Designing a minibinder against Stomatobaculum thiamine phosphate synthase

The target is thiamine phosphate synthase from Stomatobaculum: MDLSRVIIVSDRHLFDREADPEAAFLSYLERIATEHPRAVLLREKDMTEADYLALARRVRALLPSVPLILHSFPRAAKELPYAGLHLPLALLRQIKEEQPSLLEGCSSLGASVHAVDEAVRAVSFGASYLIAGNVYETTCKPGLAARGLPFLEAICQAVPVPVYAIGGITPERLPEVLAAGAAGACMRSALTHASRLL

The starting design is a minibinder of 77 residues: MKPLTPQQRVNLIDDILESPDSVERGEAILARYEAEGADPTILAAARALLEFAKDPRPETRERYERLVRRAYREALR

Backbone model:
């Protein structure tokens, strides 16, 4: 499988039912790294900063040839050389306005966006790539409808940086995501099934 | 068993807006944080999340953004 346009989004809780959840999580990341994904986005927002940094150091050591992006922990990112930093838009804005030194030294700066105006603002705050979602429904719930490919297309046309699609993206949907103008996609749970990874 | 830190609390509040069940999760997180005795800045952000999730207008979005940014500022100290 060609994952060169895919950011792997972590979720260690997918492994909570395993005998050793952390070992299973790390083993999964190790397996997925052999497919050379665009990056691993370490999205574990419910951890303490200290535990998150410790995990990030282990992941960095385990996956030295895969770009690593830290999520929501800008101080942890300062402690990890060559890591990228991905932030919710509100946090990116807060840091840019009041503590911009926390953004220095990261290898890339990304933001999560849900509308064209958010995408334009994220770039004005210094984002060098965006994650835009949700494009499809992830749980097939009729609540908030998926925003669809026209939403993704509009964001891709509005900004000069790479846009990665998120929300219900499977390998089968990747071609239409690329056709809409995205640089690639994010996948969280679509790749955790062992039968698909060999 | 361990109480959440302020940083964990803000991270989880802001994550809910990406969820298709944001009203249900917003109600649950507000009730949880009230029971845990979270500080007023966190509770204000959680209330603003829920209000925006229930009634998405420019005014409710702006209020949420302002209050979640204040909560992030406190958590980054």
């Amino acid at each position: 499988m060609d994952l060169s346009r895919v950011i792997i989004v972590s979720d260690r809780h997918l492994f909570d039912r395993e005998a050793d959840p952390e070992a299973a999580f790390l083993s999964y990341l190790e397996r997925i790294a052999t497919e050379h994904p665009r990056a691993v986005l370490l999205r574990e927002k419910d951890m303490t900063e200290a535990d998150y940094l410790a995990l990030a150091r282990r992941v960095r050591a385990l996956l030295p040839s895969v770009p690593l992006i830290l999520h929501s922990f800008p101080r942890a990112a300062k402690e990890l050389p060559y890591a990228g930093l991905h932030l919710p838009l509100a946090l990116l804005r807060q840091i840019k306005e009041e503590q911009p030194s926390l953004l220095e030294g990261c290898s890339s700066l990304g933001a999560s966006v849900h509308a064209v105006d958010e995408a334009v603002r994220a770039v004005s705050f210094g984002a060098s790539y965006l994650i835009a979602g949700n494009v499809y429904e992830t749980t097939c719930k009729p609540g908030l409808a998926a925003r669809g490919l026209p939403f993704l297309e509009a964001i891709c046309q509005a900004v000069p940086v790479p846009v990665y699609a998120i929300g219900g993206i499977t390998p089968e949907r990747l071609p239409e995501v690329l056709a809409a103008g995205a640089a690639g996609a994010c996948m969280r749970s679509a790749l955790t099934h062992a039968s698909r990874l060999l | 068993m361990k109480p959440l830190t302020p940083q964990q609390r803000v991270n989880l509040i802001d994550d809910i807006l990406e969820s298709p069940d944001s009203v249900e999760r917003g109600e649950a997180i507000l009730a949880r944080y009230e029971a845990e005795g979270a500080d007023p800045t966190i509770l204000a952000a959680a209330r603003a999340l829920l209000e925006f999730a229930k009634d998405p207008r420019p005014e409710t979005r702006e209020r949420y953004e302002r209050l979640v940014r204040r909560a992030y500022r406190e958590a980054l100290r």

The site has two main parts. Binder helix 1 meets a basic patch at target R43 and K45 and the adjoining loop. Binder helix 4 lies across target A90 and L91, a small nonpolar surface bordered by charged residues, including R93, E97 and E98.

Every structure and outcome here is a prediction, with no measured affinity behind it. Each mutant is compared with the baseline, the best design so far, and all swaps are in the binder.

Does the D14E, L49K mutant improve binding? No, it is a large predicted regression. Binder D14, on helix 1, only grazes target K45 and P88, while L49, on helix 3, has no lasting target contact. The mutant cannot be placed reliably on the target. Lysine in place of leucine might disturb the binder's fold, but the contacts do not explain the loss.

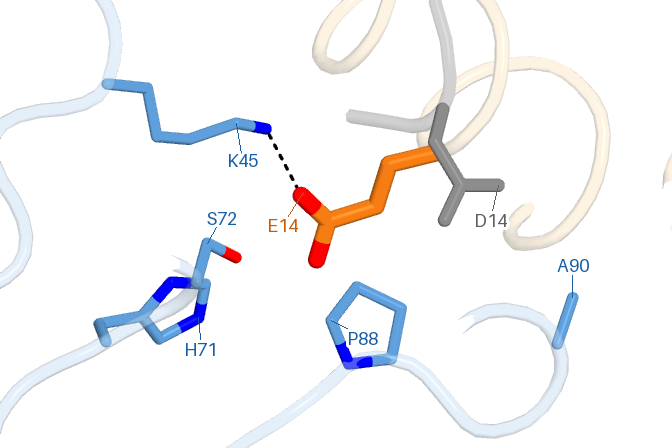
D14E near target K45, S72 and P88, with the old side chain gray, the new one orange and target residues blue. In every panel, a dashed line is a polar contact in that particular model; the text goes by what most predictions agree on, which may be fewer bonds.

Should E18I with Y72L and R73E be avoided? Yes, predicted binding drops sharply. In the baseline, E18 on helix 1 forms a salt bridge with target R43. On helix 4, Y72 covers target A90 and L91, and R73 pairs with target E98. No convincing complex emerges, plausibly because the swaps remove one charge, reverse another and shrink a packing surface all at once.

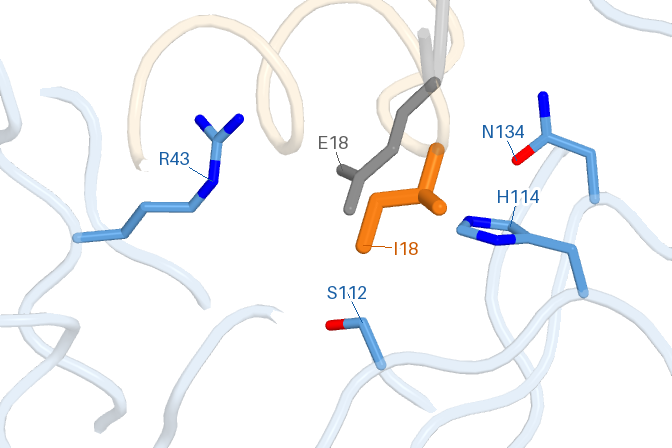
E18I beside target R43, S112, H114 and N134.

Could you tell me whether L12M with E65A improves affinity? No, expected affinity falls steeply. Binder L12 rests against target D46, and binder E65 bridges to target R121, though it also lies near the like charge of E118. The mutant has no dependable bound arrangement. Alanine cannot keep that bridge, but either swap could be responsible.

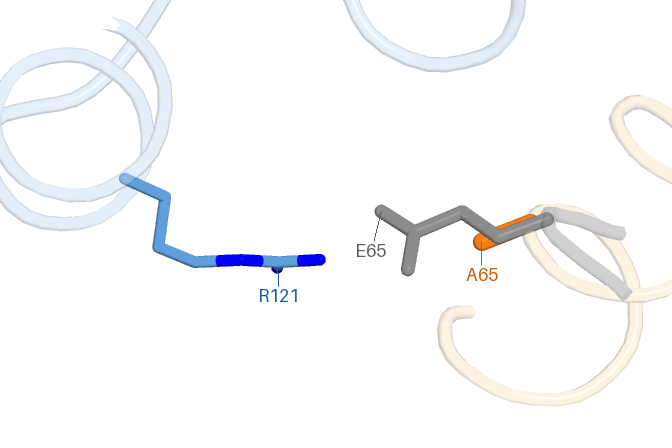
E65A, overlaid on the earlier design's pose, beside target R121.

Is D14E with R69M deleterious to binding? Yes, severely so in the prediction. Binder E14 reaches target S72 and P88. On helix 4, M69 lies against target R93 and Q94, giving up arginine's salt bridge to E97. The binder shifts: its E65 gains a bridge to target R93, but its Q8 loses hold of target D46, M47 and T48. That loss may outweigh the gains.

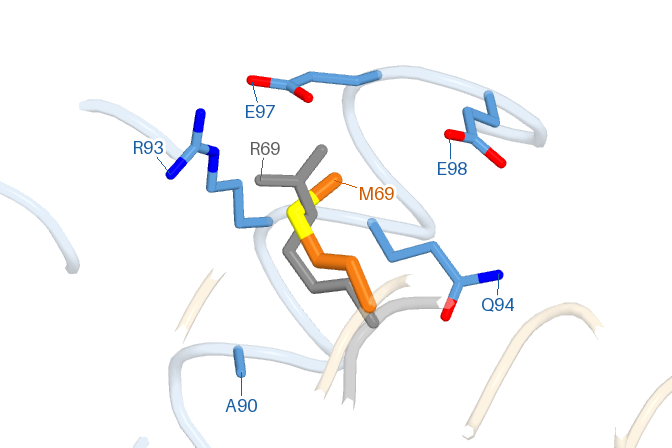
R69M among target A90, R93, Q94 and E97.

Does the S22P, I29V, Y33M mutant represent an improvement? Yes, modelled binding improves, and it becomes the baseline. None of these helix 2 positions contacts the target consistently beforehand, and afterward only P22 does, touching target L144. Binder D14 also settles against target P88, while binder L12 leaves target D46. The new nonpolar contact may help, as may altered internal packing, but no single swap can take the credit.

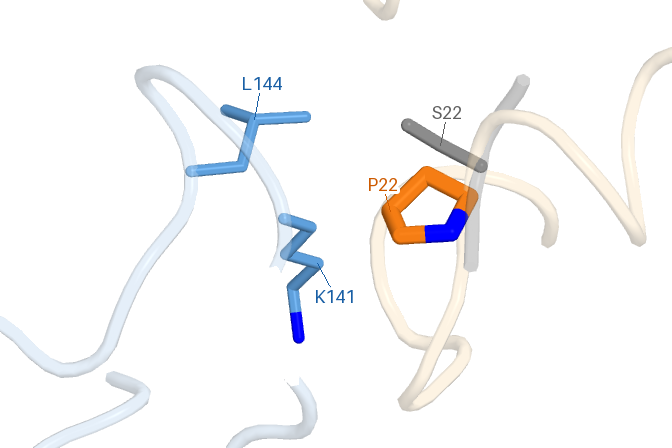
S22P near target K141 and L144.

Should D15E with Y72R be avoided? Yes, computed binding is far weaker. Binder D15 on helix 1 bridges to both target R43 and K45, and binder Y72 covers the nonpolar patch. The mutant finds no reliable placement. A longer acid may fit the basic pair poorly, and arginine brings charge to a surface probably better suited to a ring.

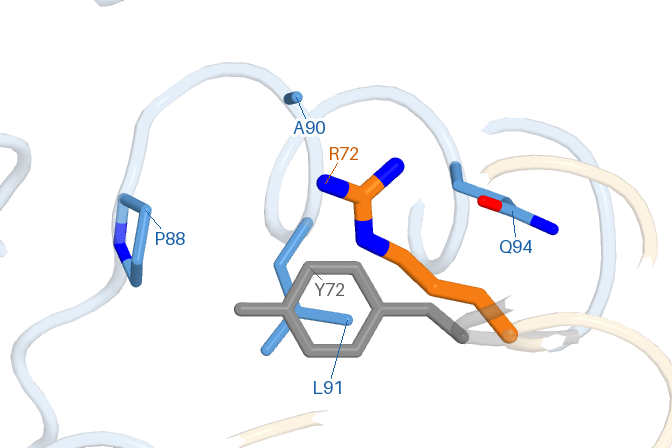
Y72R beside target P88, A90, L91 and Q94.

Would Q8I with L76R raise affinity? No, predicted affinity drops a long way. Binder Q8 hydrogen-bonds to the backbone of target D46, which an isoleucine side chain cannot do. Binder L76, at the end of helix 4, bonds through its backbone to target R75, which might repel an incoming arginine. The mutant's complex is too uncertain to confirm either explanation.

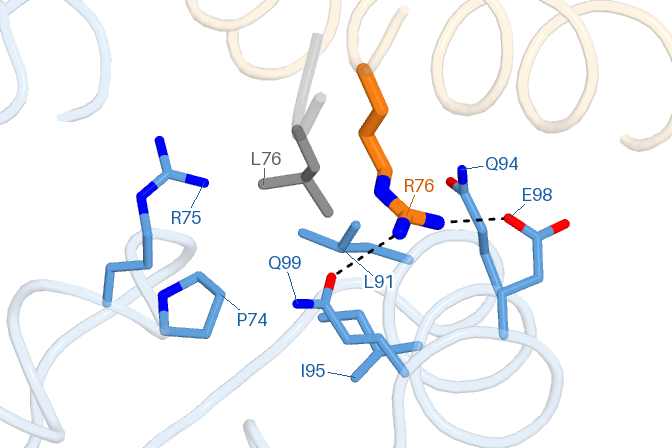
L76R near target P74, R75 and E98.

Is P20N with R73E deleterious? Yes, the predicted penalty is large. Binder loop position 20 only brushes target E137, T138 and T139 with either side chain. Binder E73 still touches target Q94 but loses the bridge to E98, and binder Q7 loses a hydrogen bond to target R75. The charge reversal is a plausible cause, though it is not tested alone.

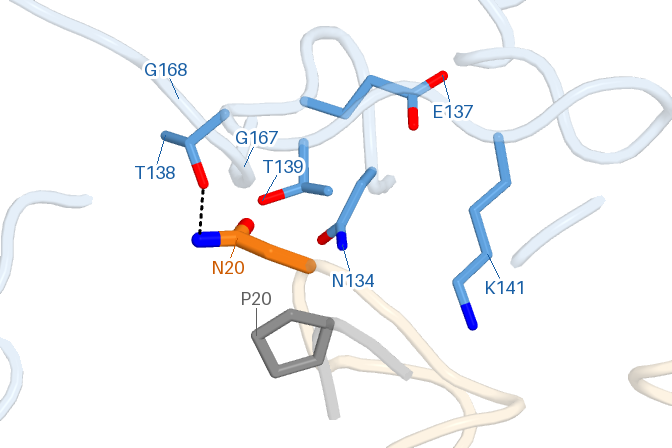
P20N beside target E137, T138 and T139.

Does D14E with R69M improve binding on the present baseline? Yes, it is a predicted improvement, and both swaps carry forward. Binder E14 keeps the contact with target P88. Methionine gives up the bridge to target E97 but removes a positive charge beside R93, lying along that residue and Q94. Binder E65 now pairs with target R93, while binder V68 and Y72 gain contacts with target A90 and Q94, respectively.

The same pair fares badly on the starting design, where Q8 loses its contacts. Here they survive, suggesting that the helix 2 swaps let the binder accommodate the pair.

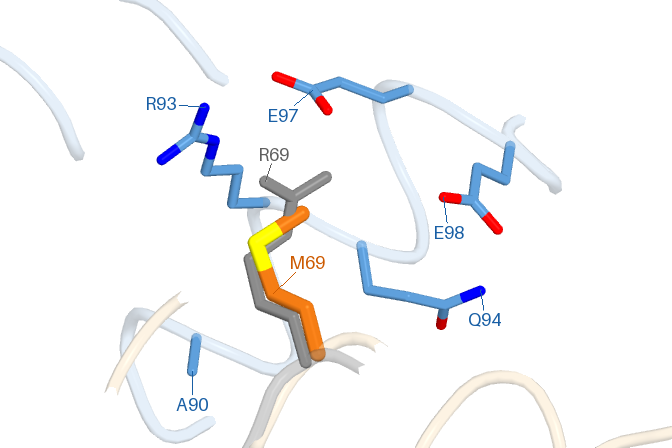
R69M beside target R93, Q94, E97 and E98.

Should E18D with P40E be avoided? No, the pair boosts predicted binding and joins the baseline. Binder D18 retains the salt bridge to target R43 and adds hydrogen bonds to H114 and, through its own backbone, N134. Binder P20 gains a backbone-to-backbone bond with target T139, although binder Q7 loses its bond to target S72. Position 40, on helix 3, has no consistent target contact either way. The shorter acid may let the binder's loop sit closer, but a contribution from P40E cannot be excluded.

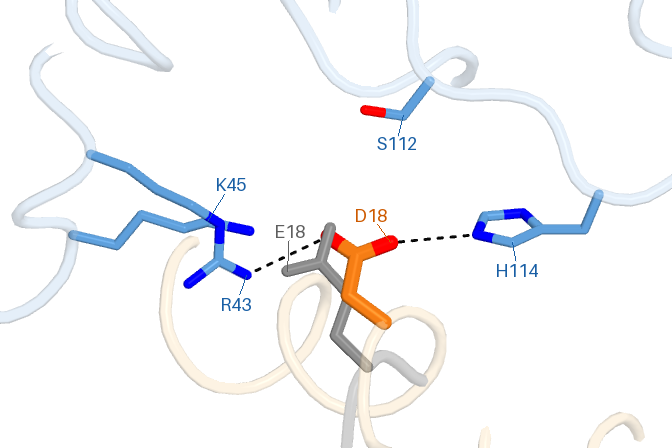
E18D among target R43, K45, S112 and H114.

Can you say whether S19K with R73M improves affinity? No, computed affinity falls heavily, and no trustworthy complex forms. Binder loop residue S19 scarcely meets target N134, whereas binder R73 both lies against target E98 and pairs with its charge. Methionine cannot supply that pairing, and lysine may crowd the loop.

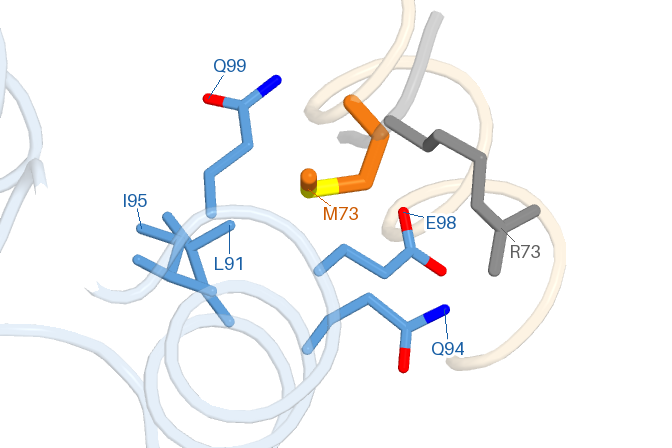
R73M near target Q94, E98 and Q99.

Is M69R with L76Y harmful to binding? Yes, very harmful in the prediction. Binder R69 recovers the bridge to target E97 but again puts positive charge beside R93. Binder Y76 bonds to the backbone of target S72 and keeps touching P74, but loses leucine's contacts with R75. The links from binder P20 to target T139 and from binder E62 to target R93 also disappear. The new bonds apparently fail to repay these losses.

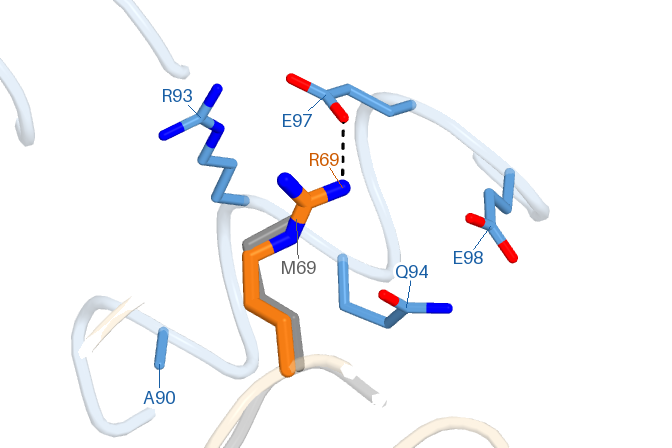
M69R among target A90, R93, Q94 and E97.

Is the D18T, S19T, M69H mutant an improvement? No, it is a major regression in modelled binding. Binder T18 offers target R43 a hydrogen bond in place of a salt bridge and loses H114 and N134. Binder T19 has no stable contact, and P20 lets go of target E137 and T139. Binder H69 bonds to target E97 but leaves A90. A weaker hold around positions 18 and 20 may explain the result, despite a new bridge from binder E14 to target K45.

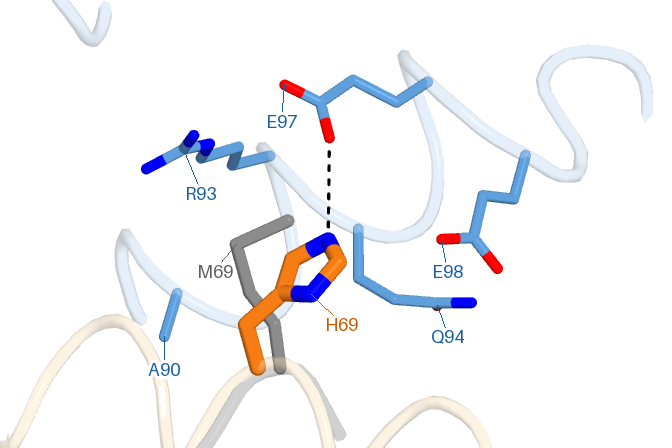
M69H beside target A90, R93, Q94 and E97.

Should P20G with Y72L and R73E be avoided? Yes, expected binding drops greatly, with no credible bound arrangement. In the baseline, P20 rests on target E137, Y72 spans target A90, L91 and Q94, and R73 pairs with target E98. Glycine may loosen the loop, leucine offers less surface, and glutamate would face another acid.

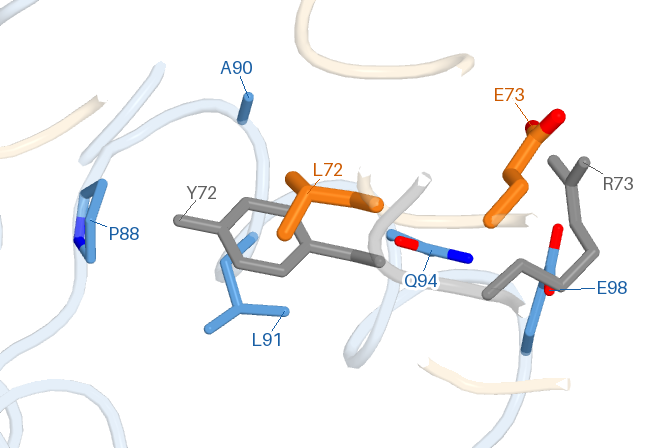
Y72L and R73E near target A90, L91, Q94 and E98.

Would E14F with D15W improve affinity? No, predicted affinity is much lower. Binder E14 lies against target P88, and binder D15 engages target R43 and K45. The mutant cannot be positioned with confidence, perhaps because bulky aromatics crowd this patch and leave its positive charges less well compensated.

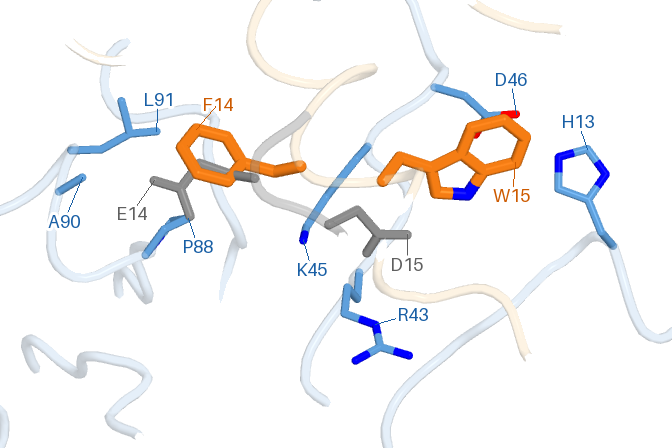
E14F and D15W near target R43, K45 and P88.

The best design carries D14E, E18D, S22P, I29V, Y33M, P40E and R69M. Its interface is modelled with confidence, and it is predicted to bind far better than the start: MKPLTPQQRVNLIEDILDSPDPVERGEAVLARMEAEGADETILAAARALLEFAKDPRPETRERYERLVMRAYREALR

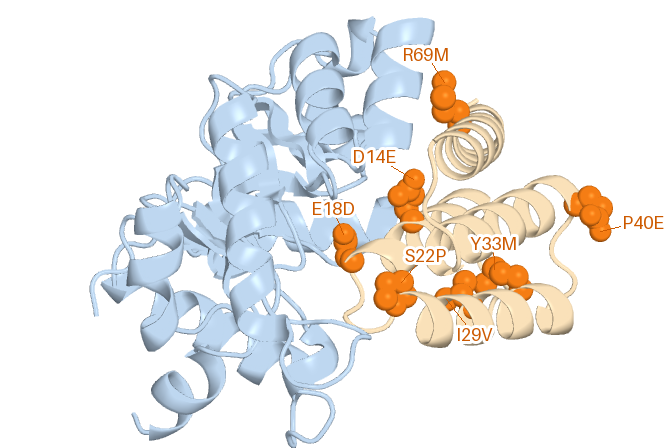
The whole final complex, with the target pale blue, the binder pale orange and side chains that differ from the start as orange spheres.

On binder helix 1, the predictions favor short acids: D15 facing target R43 and K45, and D18 facing target R43 and H114. The amides of binder Q7, Q8 and N11 supply hydrogen bonds, binder E14 rests on target P88, and P20 holds the binder's loop against target E137 and T139.

On helix 4, they favor uncharged packing from V68, M69 and Y72 around target A90, L91 and Q94, with binder L76 against target P74 and R75. Complementary charges surround this center: binder R61 meets target D117 and E118, binder E62 and E65 meet target R93, and binder R73 meets target E98. The E14 and M69 pair is favored only with the helix 2 swaps in place.

The predictions disfavor mutants that replace D15 or Y72, remove the acid at 18, or take the positive charge from 73. Because every mutant combines swaps, these preferences are firmer for the combinations than for any one residue.